A protein surface that mixes exposed aromatic rings with positive charges poses a double problem: a binder must cover the nonpolar groups while leaving the charged ones with water or a polar partner. The SOUL heme-binding protein from Methanohalophilus presents such a site to an 88-residue minibinder.

Target sequence: MGVPTAEYDVLEKPADDIEIRYYPEMVIARTNASSSKEAFRKIAAYIFGSNEKQLKISMTTPVITCYPQEEGMEMAFVLPEEFTSTKPPAPLSEDVVLQTLSPRRIAVVKFRGSISDAIISHKRSYLEQFLDSHDYIHKGLFFRLSYDPPWVPDFLKRHEIATRIE

Starting binder: ELDLDKLFEKLKKMSKEEIKEEVKKLQKEYKGMAAYLSEDNFYFISFPKEDVDDVDADIEDENGIKIISAGLYKNGKEVSPIVLAKRN

The two are predicted to dock like this:
Amino acid sequence: MGVPTAEYDVLEKPADDIEIRYYPEMVIARTNASSSKEAFRKIAAYIFGSNEKQLKISMTTPVITCYPQEEGMEMAFVLPEEFTSTKPPAPLSEDVVLQTLSPRRIAVVKFRGSISDAIISHKRSYLEQFLDSHDYIHKGLFFRLSYDPPWVPDFLKRHEIATRIE
Amino acid sequence: ELDLDKLFEKLKKMSKEEIKEEVKKLQKEYKGMAAYLSEDNFYFISFPKEDVDDVDADIEDENGIKIISAGLYKNGKEVSPIVLAKRN
């Protein structure tokens, strides 16, 4: 069975590869790390029981990745929907932070295939220029949404570059 | 062909240096191959198509969870993470 995906409403589809979405309130578990190995390790520990209730938490997609201009990366997993109304267990490690994200609008550009810094940079620029030319105001860093496990062939993998908009 | 449960059981008995060597052997054998995540265990393995020049490995116990991880590197940059986590 596939991993559940965070739900959203599509508000607009102004291009074949661009959607404007509304995401309801969500809870995420996020971490900063020097590598994706360390980010995955920290979140895996939390969802498998490194929390105050030693609870095993189901994984959902997408996995959210942001690369701040400083060192390292930020990674987040969206927690099951039940944790918007039921308090999630506190992490035992200071490296994992729970955060409630208010409802928000997200602009995405969708694409498939192999990923590289050049492709990401191109898709980010494309989305940014689209938003600017259509008078959308983006509010934060651009981030990547990943939906497919590693065994999916590269040409089928789904990727999105995203940003929050007003 | 790669049995991840058997791999995990094998790796958990190894030292960090033994894990590094095992991952190097696996990378050569399974270049370009990836494995999976499961709800029962957190198994994330990806073997790059390119040769790697360094592997870093760790094995840890955290709150009843055994965690085995490796980073595969090329020219100082991580090209693949490997993370296997399972309740003891």
């Amino acid at each position: 069975m596939g991993v559940p995906t965070a739900e959203y409403d599509v508000l607009e589809k102004p291009a074949d590869d661009i959607e404007i979405r509304y995401y309801p309130e969500m809870v995420i578990a996020r971490t900063n790390a020097s590598s994706s190995k360390e980010a995955f390790r920290k979140i895996a520990a939390y969802i498998f029981g490194s929390n105050e209730k030693q609870l095993k938490i189901s994984m959902t997609t997408p996995v959210i990745t942001c690369y701040p201009q400083e060192e390292g990366m930020e990674m987040a997993f969206v927690l099951p929907e039940e944790f918007t109304s039921t308090k999630p267990p506190a992490p035992l490690s200071e490296d994992v932070v729970l955060q409630t994200l208010s409802p928000r609008r997200i602009a995405v550009v969708k694409f498939r295939g192999s990923i590289s810094d050049a492709i990401i940079s191109h898709k980010r620029s494309y989305l940014e220029q689209f938003l600017d030319s259509h008078d959308y105001i983006h509010k934060g860093l651009f981030f990547r949404l990943s939906y497919d496990p590693p065994w999916v062939p590269d040409f089928l993998k789904r990727h999105e570059i995203a940003t929050r908009i007003e | 062909e790669l049995d991840l449960d058997k791999l995990f059981e094998k790796l958990k008995k190894m030292s960090k240096e033994e894990i590094k060597e095992e991952v190097k052997k696996l990378q050569k054998e399974y270049k370009g191959m990836a494995a999976y995540l499961s709800e029962d265990n957190f198994y994330f393995i990806s073997f790059p198509k390119e040769d790697v020049d360094d592997v870093d490995a760790d094995i840890e116990d955290e709150n009843g969870i055994k965690i085995i991880s490796a980073g595969l590197y090329k020219n100082g940059k991580e090209v693949s993470p490997i993370v296997l986590a399972k309740r003891n």

All structures and effects here come from a structural model, so they are plausible predictions that no experiment has checked.

The target's helices carry the aromatic F40 and F48 and the basic K37 and R41, while its loops add S50, K56, M59, P150 and W151. The binder meets them mainly with its strands. Each mutant is made from, and compared with, the best design so far, called the template.

The mutant F42I is predicted to weaken binding. In the template, F42 on strand 2 rests against the target's F40, A44, I47, F48 and M59. With isoleucine, the binder has no reliable placement, which suggests that a shorter, branched side chain cannot span this nonpolar patch as the ring does.

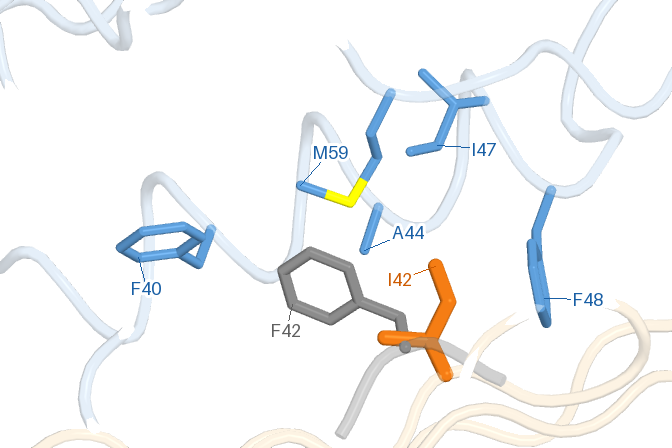
F42I beside target F40, A44, I47, F48 and M59, with the old side chain gray, the new one orange and target residues blue. Dashes in these pictures mark polar contacts in a single prediction; a bond that most other predictions lack is treated as absent in the text.

For E39I+F44I+I65L, the predicted effect is negative. The binder's loop residue E39 makes a backbone hydrogen bond with target K56, its F44 touches target F40 and P150, and its I65 lies along target F48, G49 and S50. The mutant's contacts are uncertain. Losing the ring at 44 may cost packing, but the changes cannot be judged separately.

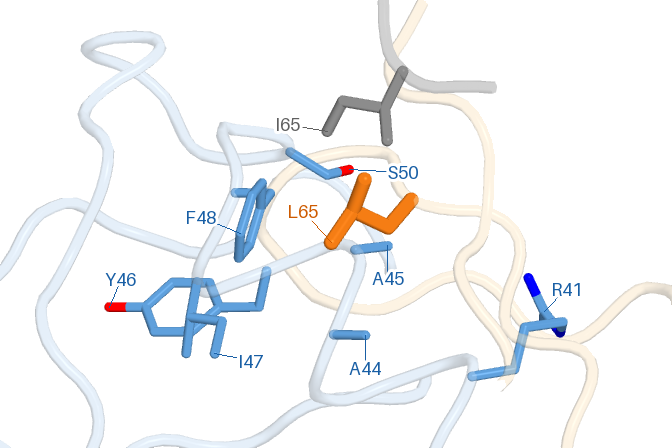
I65L overlaid on the template's pose, near target A44, I47, F48 and S50.

F44Y+I65Y+V83Y is predicted to diminish binding. All three positions make nonpolar contacts, with V83 on strand 5 meeting target F40 and R41. Tyrosines add bulk and hydroxyl groups that are costly to bury, either of which could explain why no convincing complex emerges.

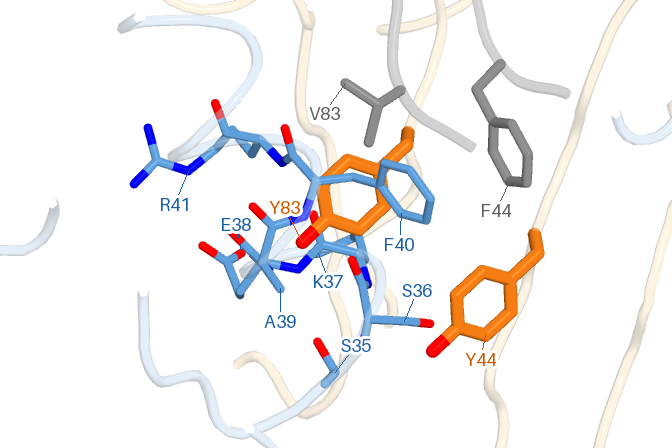
V83Y and F44Y overlaid on the template's pose, near target K37, F40 and R41.

Predicted affinity is lower for E60K+R87E. Binder E60, on strand 3, forms a salt bridge with target R41, and binder R87, on strand 5, donates hydrogen bonds to the backbone of target F48 and Q54. Lysine would be expected to repel R41, and glutamate cannot donate those bonds, although the mutant's position is too uncertain to confirm either explanation.

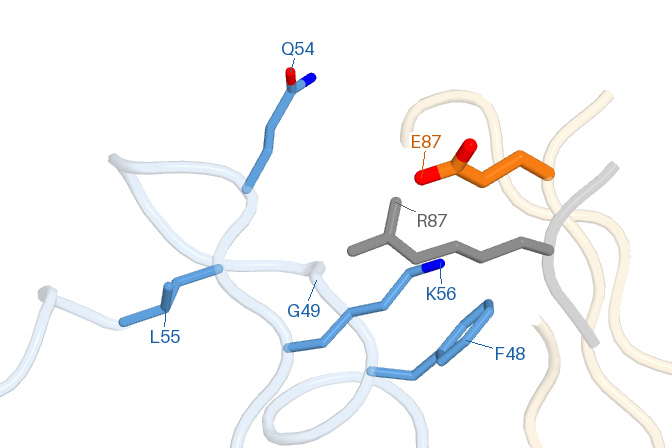
R87E with target F48, Q54 and K56.

A35Y+E78L has a negative predicted effect. A35, on strand 1, only grazes target W151, whereas E78, on strand 5, hydrogen-bonds to target S36 and the backbone of S36 and K37. A carboxylate suits the exposed amides at the start of a helix, and leucine cannot replace it in that role. This may be why the mutant finds no clear fit, though the tyrosine could contribute.

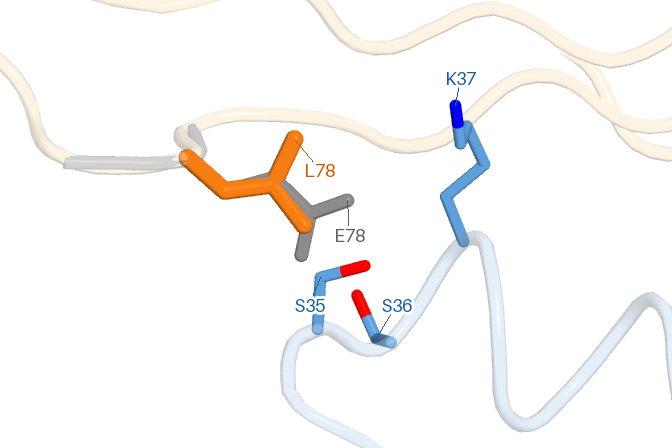
E78L superimposed on the template's pose, beside target S35, S36 and K37.

V83I leaves predicted binding about the same. Isoleucine touches target F40 and R41 as valine does, and binder R87 gains packing against target F48. There seems to be room for the extra carbon but little benefit, so the template keeps valine.

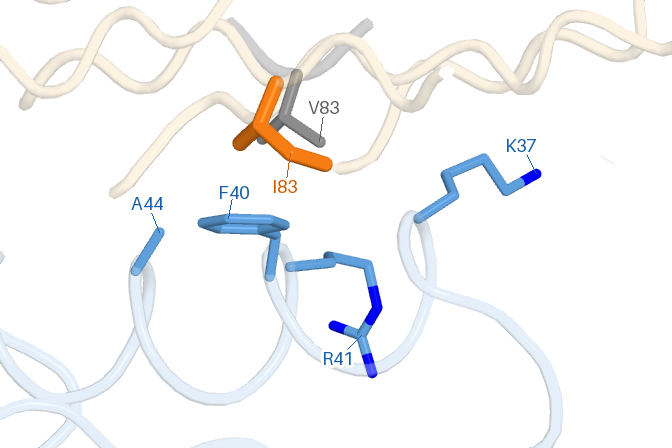
V83I among target K37, F40, R41 and A44.

With D40Y+E78Y, binding is predicted to weaken. The binder's loop residue D40 hardly reaches target F48 and K56, so removing the E78 carboxylate is again a reasonable suspect. Without a dependable bound structure or a single change to compare, that remains an inference.

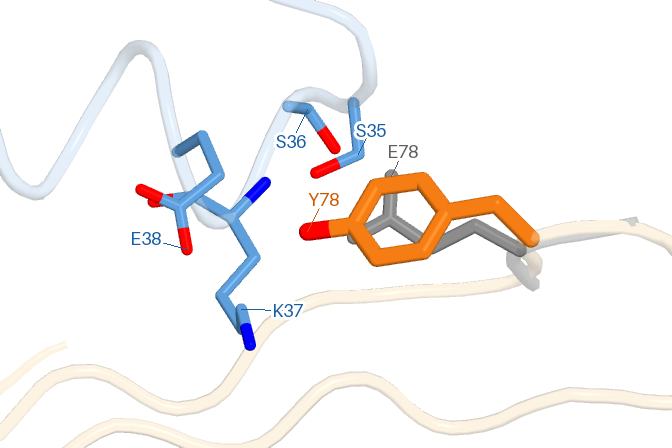
E78Y overlaid on the template's pose, beside target S35 through E38.

A35L+E39M+E78F is predicted to diminish binding. Phenylalanine cannot supply the side-chain hydrogen bonds that E78 makes to target S36 and K37, and the mutant is not placed with any certainty. Aliphatic and aromatic replacements at 78 have both fared poorly, though always alongside other changes.

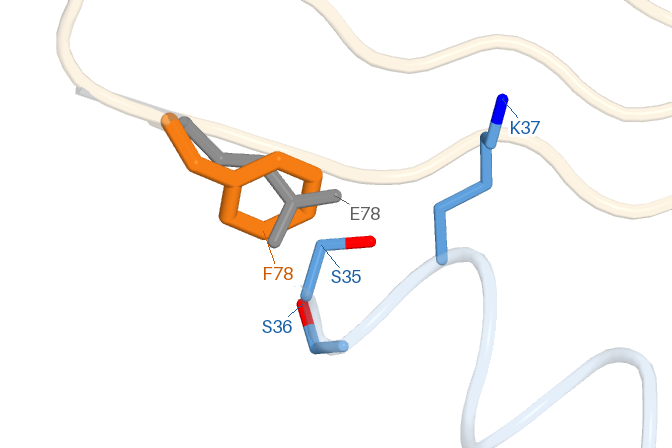
E78F superimposed on the template's pose, with target S35, S36 and K37.

The single change A34F lowers predicted affinity. On strand 1, the alanine methyl sits against target P150 and W151. A phenyl ring might seem a good partner for these residues, but no trustworthy complex results, probably because there is too little space.

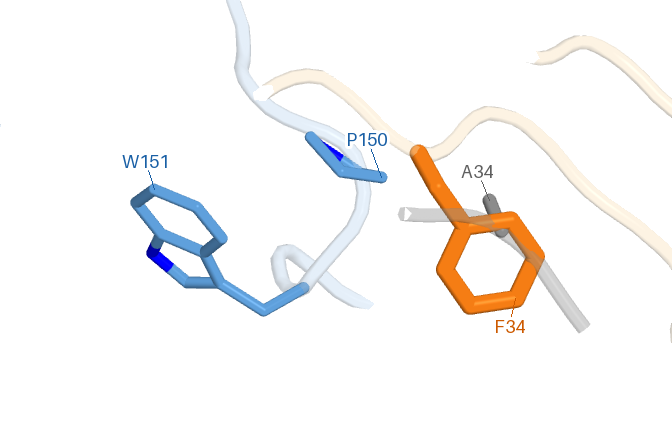
A34F next to target P150 and W151.

A35K+K86E is predicted to boost binding, and it becomes the template. K35 makes no lasting target contact, and E86, on strand 5, only brushes target F48, where the old lysine had no steady partner. Nearby, binder A85 now packs against F48, while R87 lies close to the like-charged target K56. These contacts do not clearly explain the gain, which may be indirect.

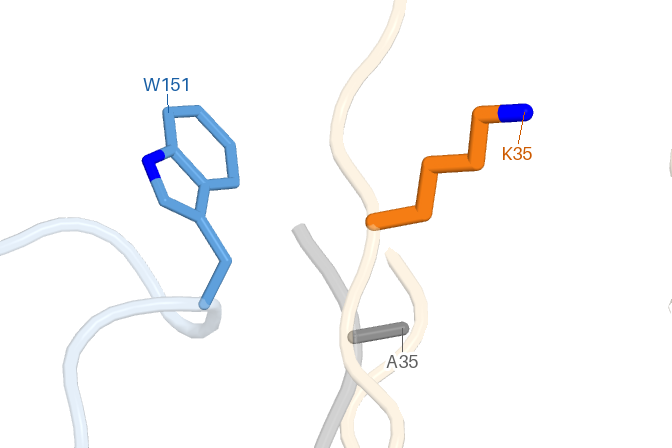
A35K with target W151.

Predicted affinity is far lower for A34V+E39D+N63R. In the template, loop residue N63 hydrogen-bonds to target S50 and touches L92. Arginine is much longer and brings positive charge to a basic site, while valine may crowd target P150 and W151, and aspartate shortens the side chain near target K56. The mutant has no well-defined placement that could distinguish these causes.

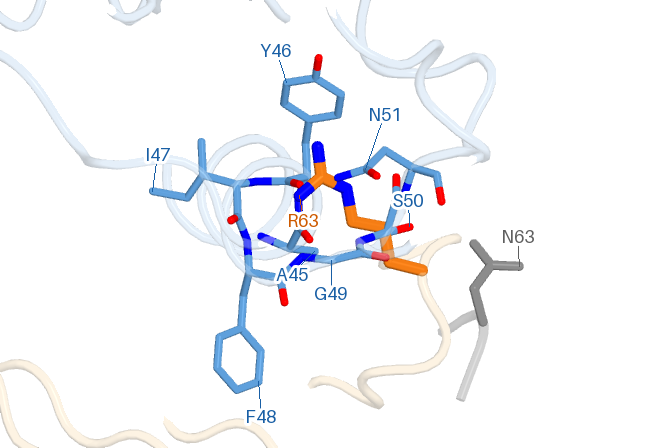
N63R overlaid on the template's pose, near target F48, G49, S50 and N51.

The predicted effect of E39W+N63L+R87N is strongly negative. Leucine has no polar group to offer target S50, asparagine probably falls short of the target F48 backbone that R87 reaches, and tryptophan adds bulk near target K56. Any of these could account for the lack of a credible complex.

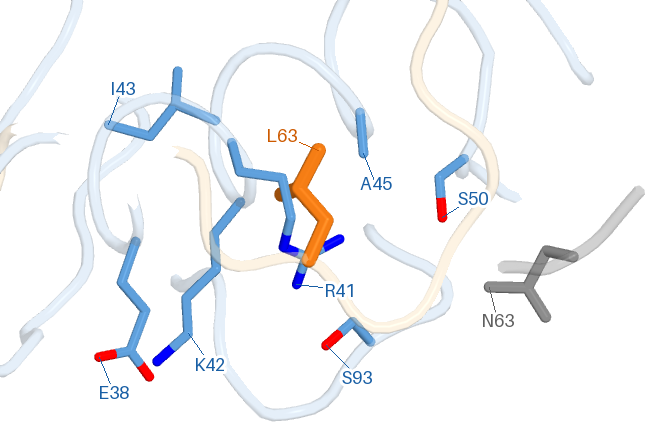
N63L superimposed on the template's pose, near target R41, A45, S50 and S93.

I67F is predicted to strengthen binding. Isoleucine on strand 4 leans on target R41, and phenylalanine keeps that contact while also reaching A45. The broader ring presumably covers more of the helix, and an arginine offers good packing surface despite its charge. F67 joins the template.

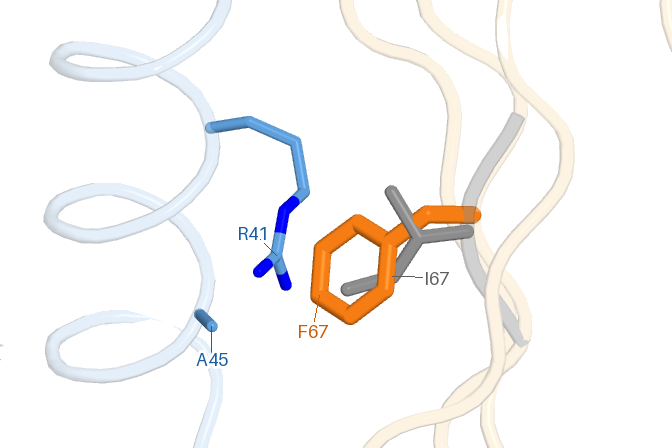
I67F against target R41 and A45.

For A34G+Y36F+P81F, the predicted effect is positive, and all three changes are kept. G34 gives up the packing on target P150 and scarcely meets W151, while F36 retains tyrosine's contacts with target M59 and W151 without the hydroxyl. On strand 5, F81 covers target K37 and F40, as proline did, and extends to S36. Elsewhere, binder F42, F44 and E78 lose packing on target I47, M59 and K37, respectively. The new ring at 81 may outweigh these losses, but no change can be credited alone.

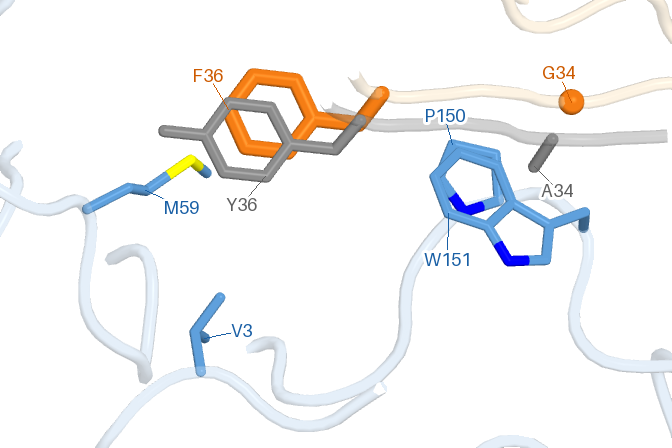
Y36F and A34G with target V3, M59, P150 and W151.

K35F+N63F is predicted to weaken binding greatly. Binder K35 is only marginally in touch with target W151, whereas N63 still hydrogen-bonds to target S50. The mutant's bound arrangement is unresolved. Every mutant replacing N63 has suffered a large predicted loss, which suggests a need for a small polar residue there, although removing K35 may also matter.

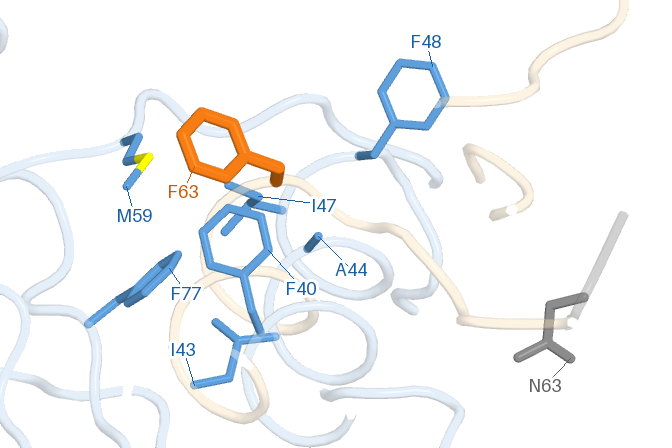
N63F overlaid on the template's pose, with target F40, A44, I47, F48 and M59.

The best design is A34G+A35K+Y36F+I67F+P81F+K86E, with a confidently modelled interface and predicted binding far better than that of the starting binder.

Final sequence: ELDLDKLFEKLKKMSKEEIKEEVKKLQKEYKGMGKFLSEDNFYFISFPKEDVDDVDADIEDENGIKFISAGLYKNGKEVSFIVLAERN

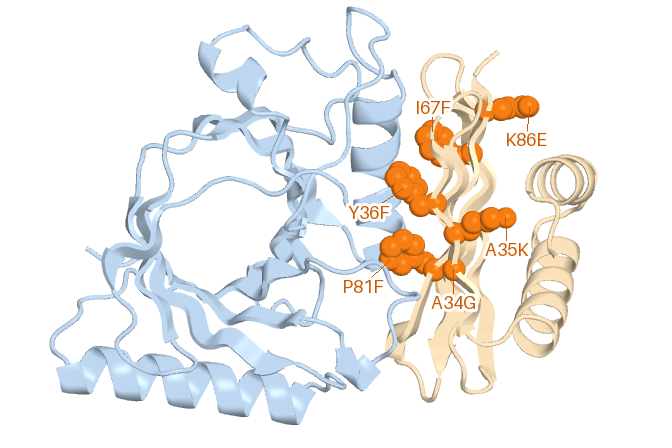
The final complex, with the target pale blue, the binder pale orange and side chains that differ from the start as orange spheres.

For this target, the predictions favor a nonpolar center with a polar rim. In the center, binder F42 and F44 cover the region around target F40, with aliphatic I65 and valine or isoleucine at 83 alongside. Phenylalanine is favored at 67, over target R41 and A45, and phenylalanines at 36 and 81 do well together with glycine at 34. At the rim, binder D56 and D58 pair with target K37, and E60 and E62 with target R41. Binder E78, N63 and R87 supply hydrogen bonds near target S36, S50 and Q54, respectively, and K35 with E86 is favored despite little direct contact.

The predictions argue most directly against trading the ring at 42 for isoleucine or placing a ring at 34. With less certainty, because the changes came in groups, they also disfavor tyrosines across 44, 65 and 83, charge reversals at 60 and 87, and hydrophobic replacements for the hydrogen-bonding residues at 63 and 78.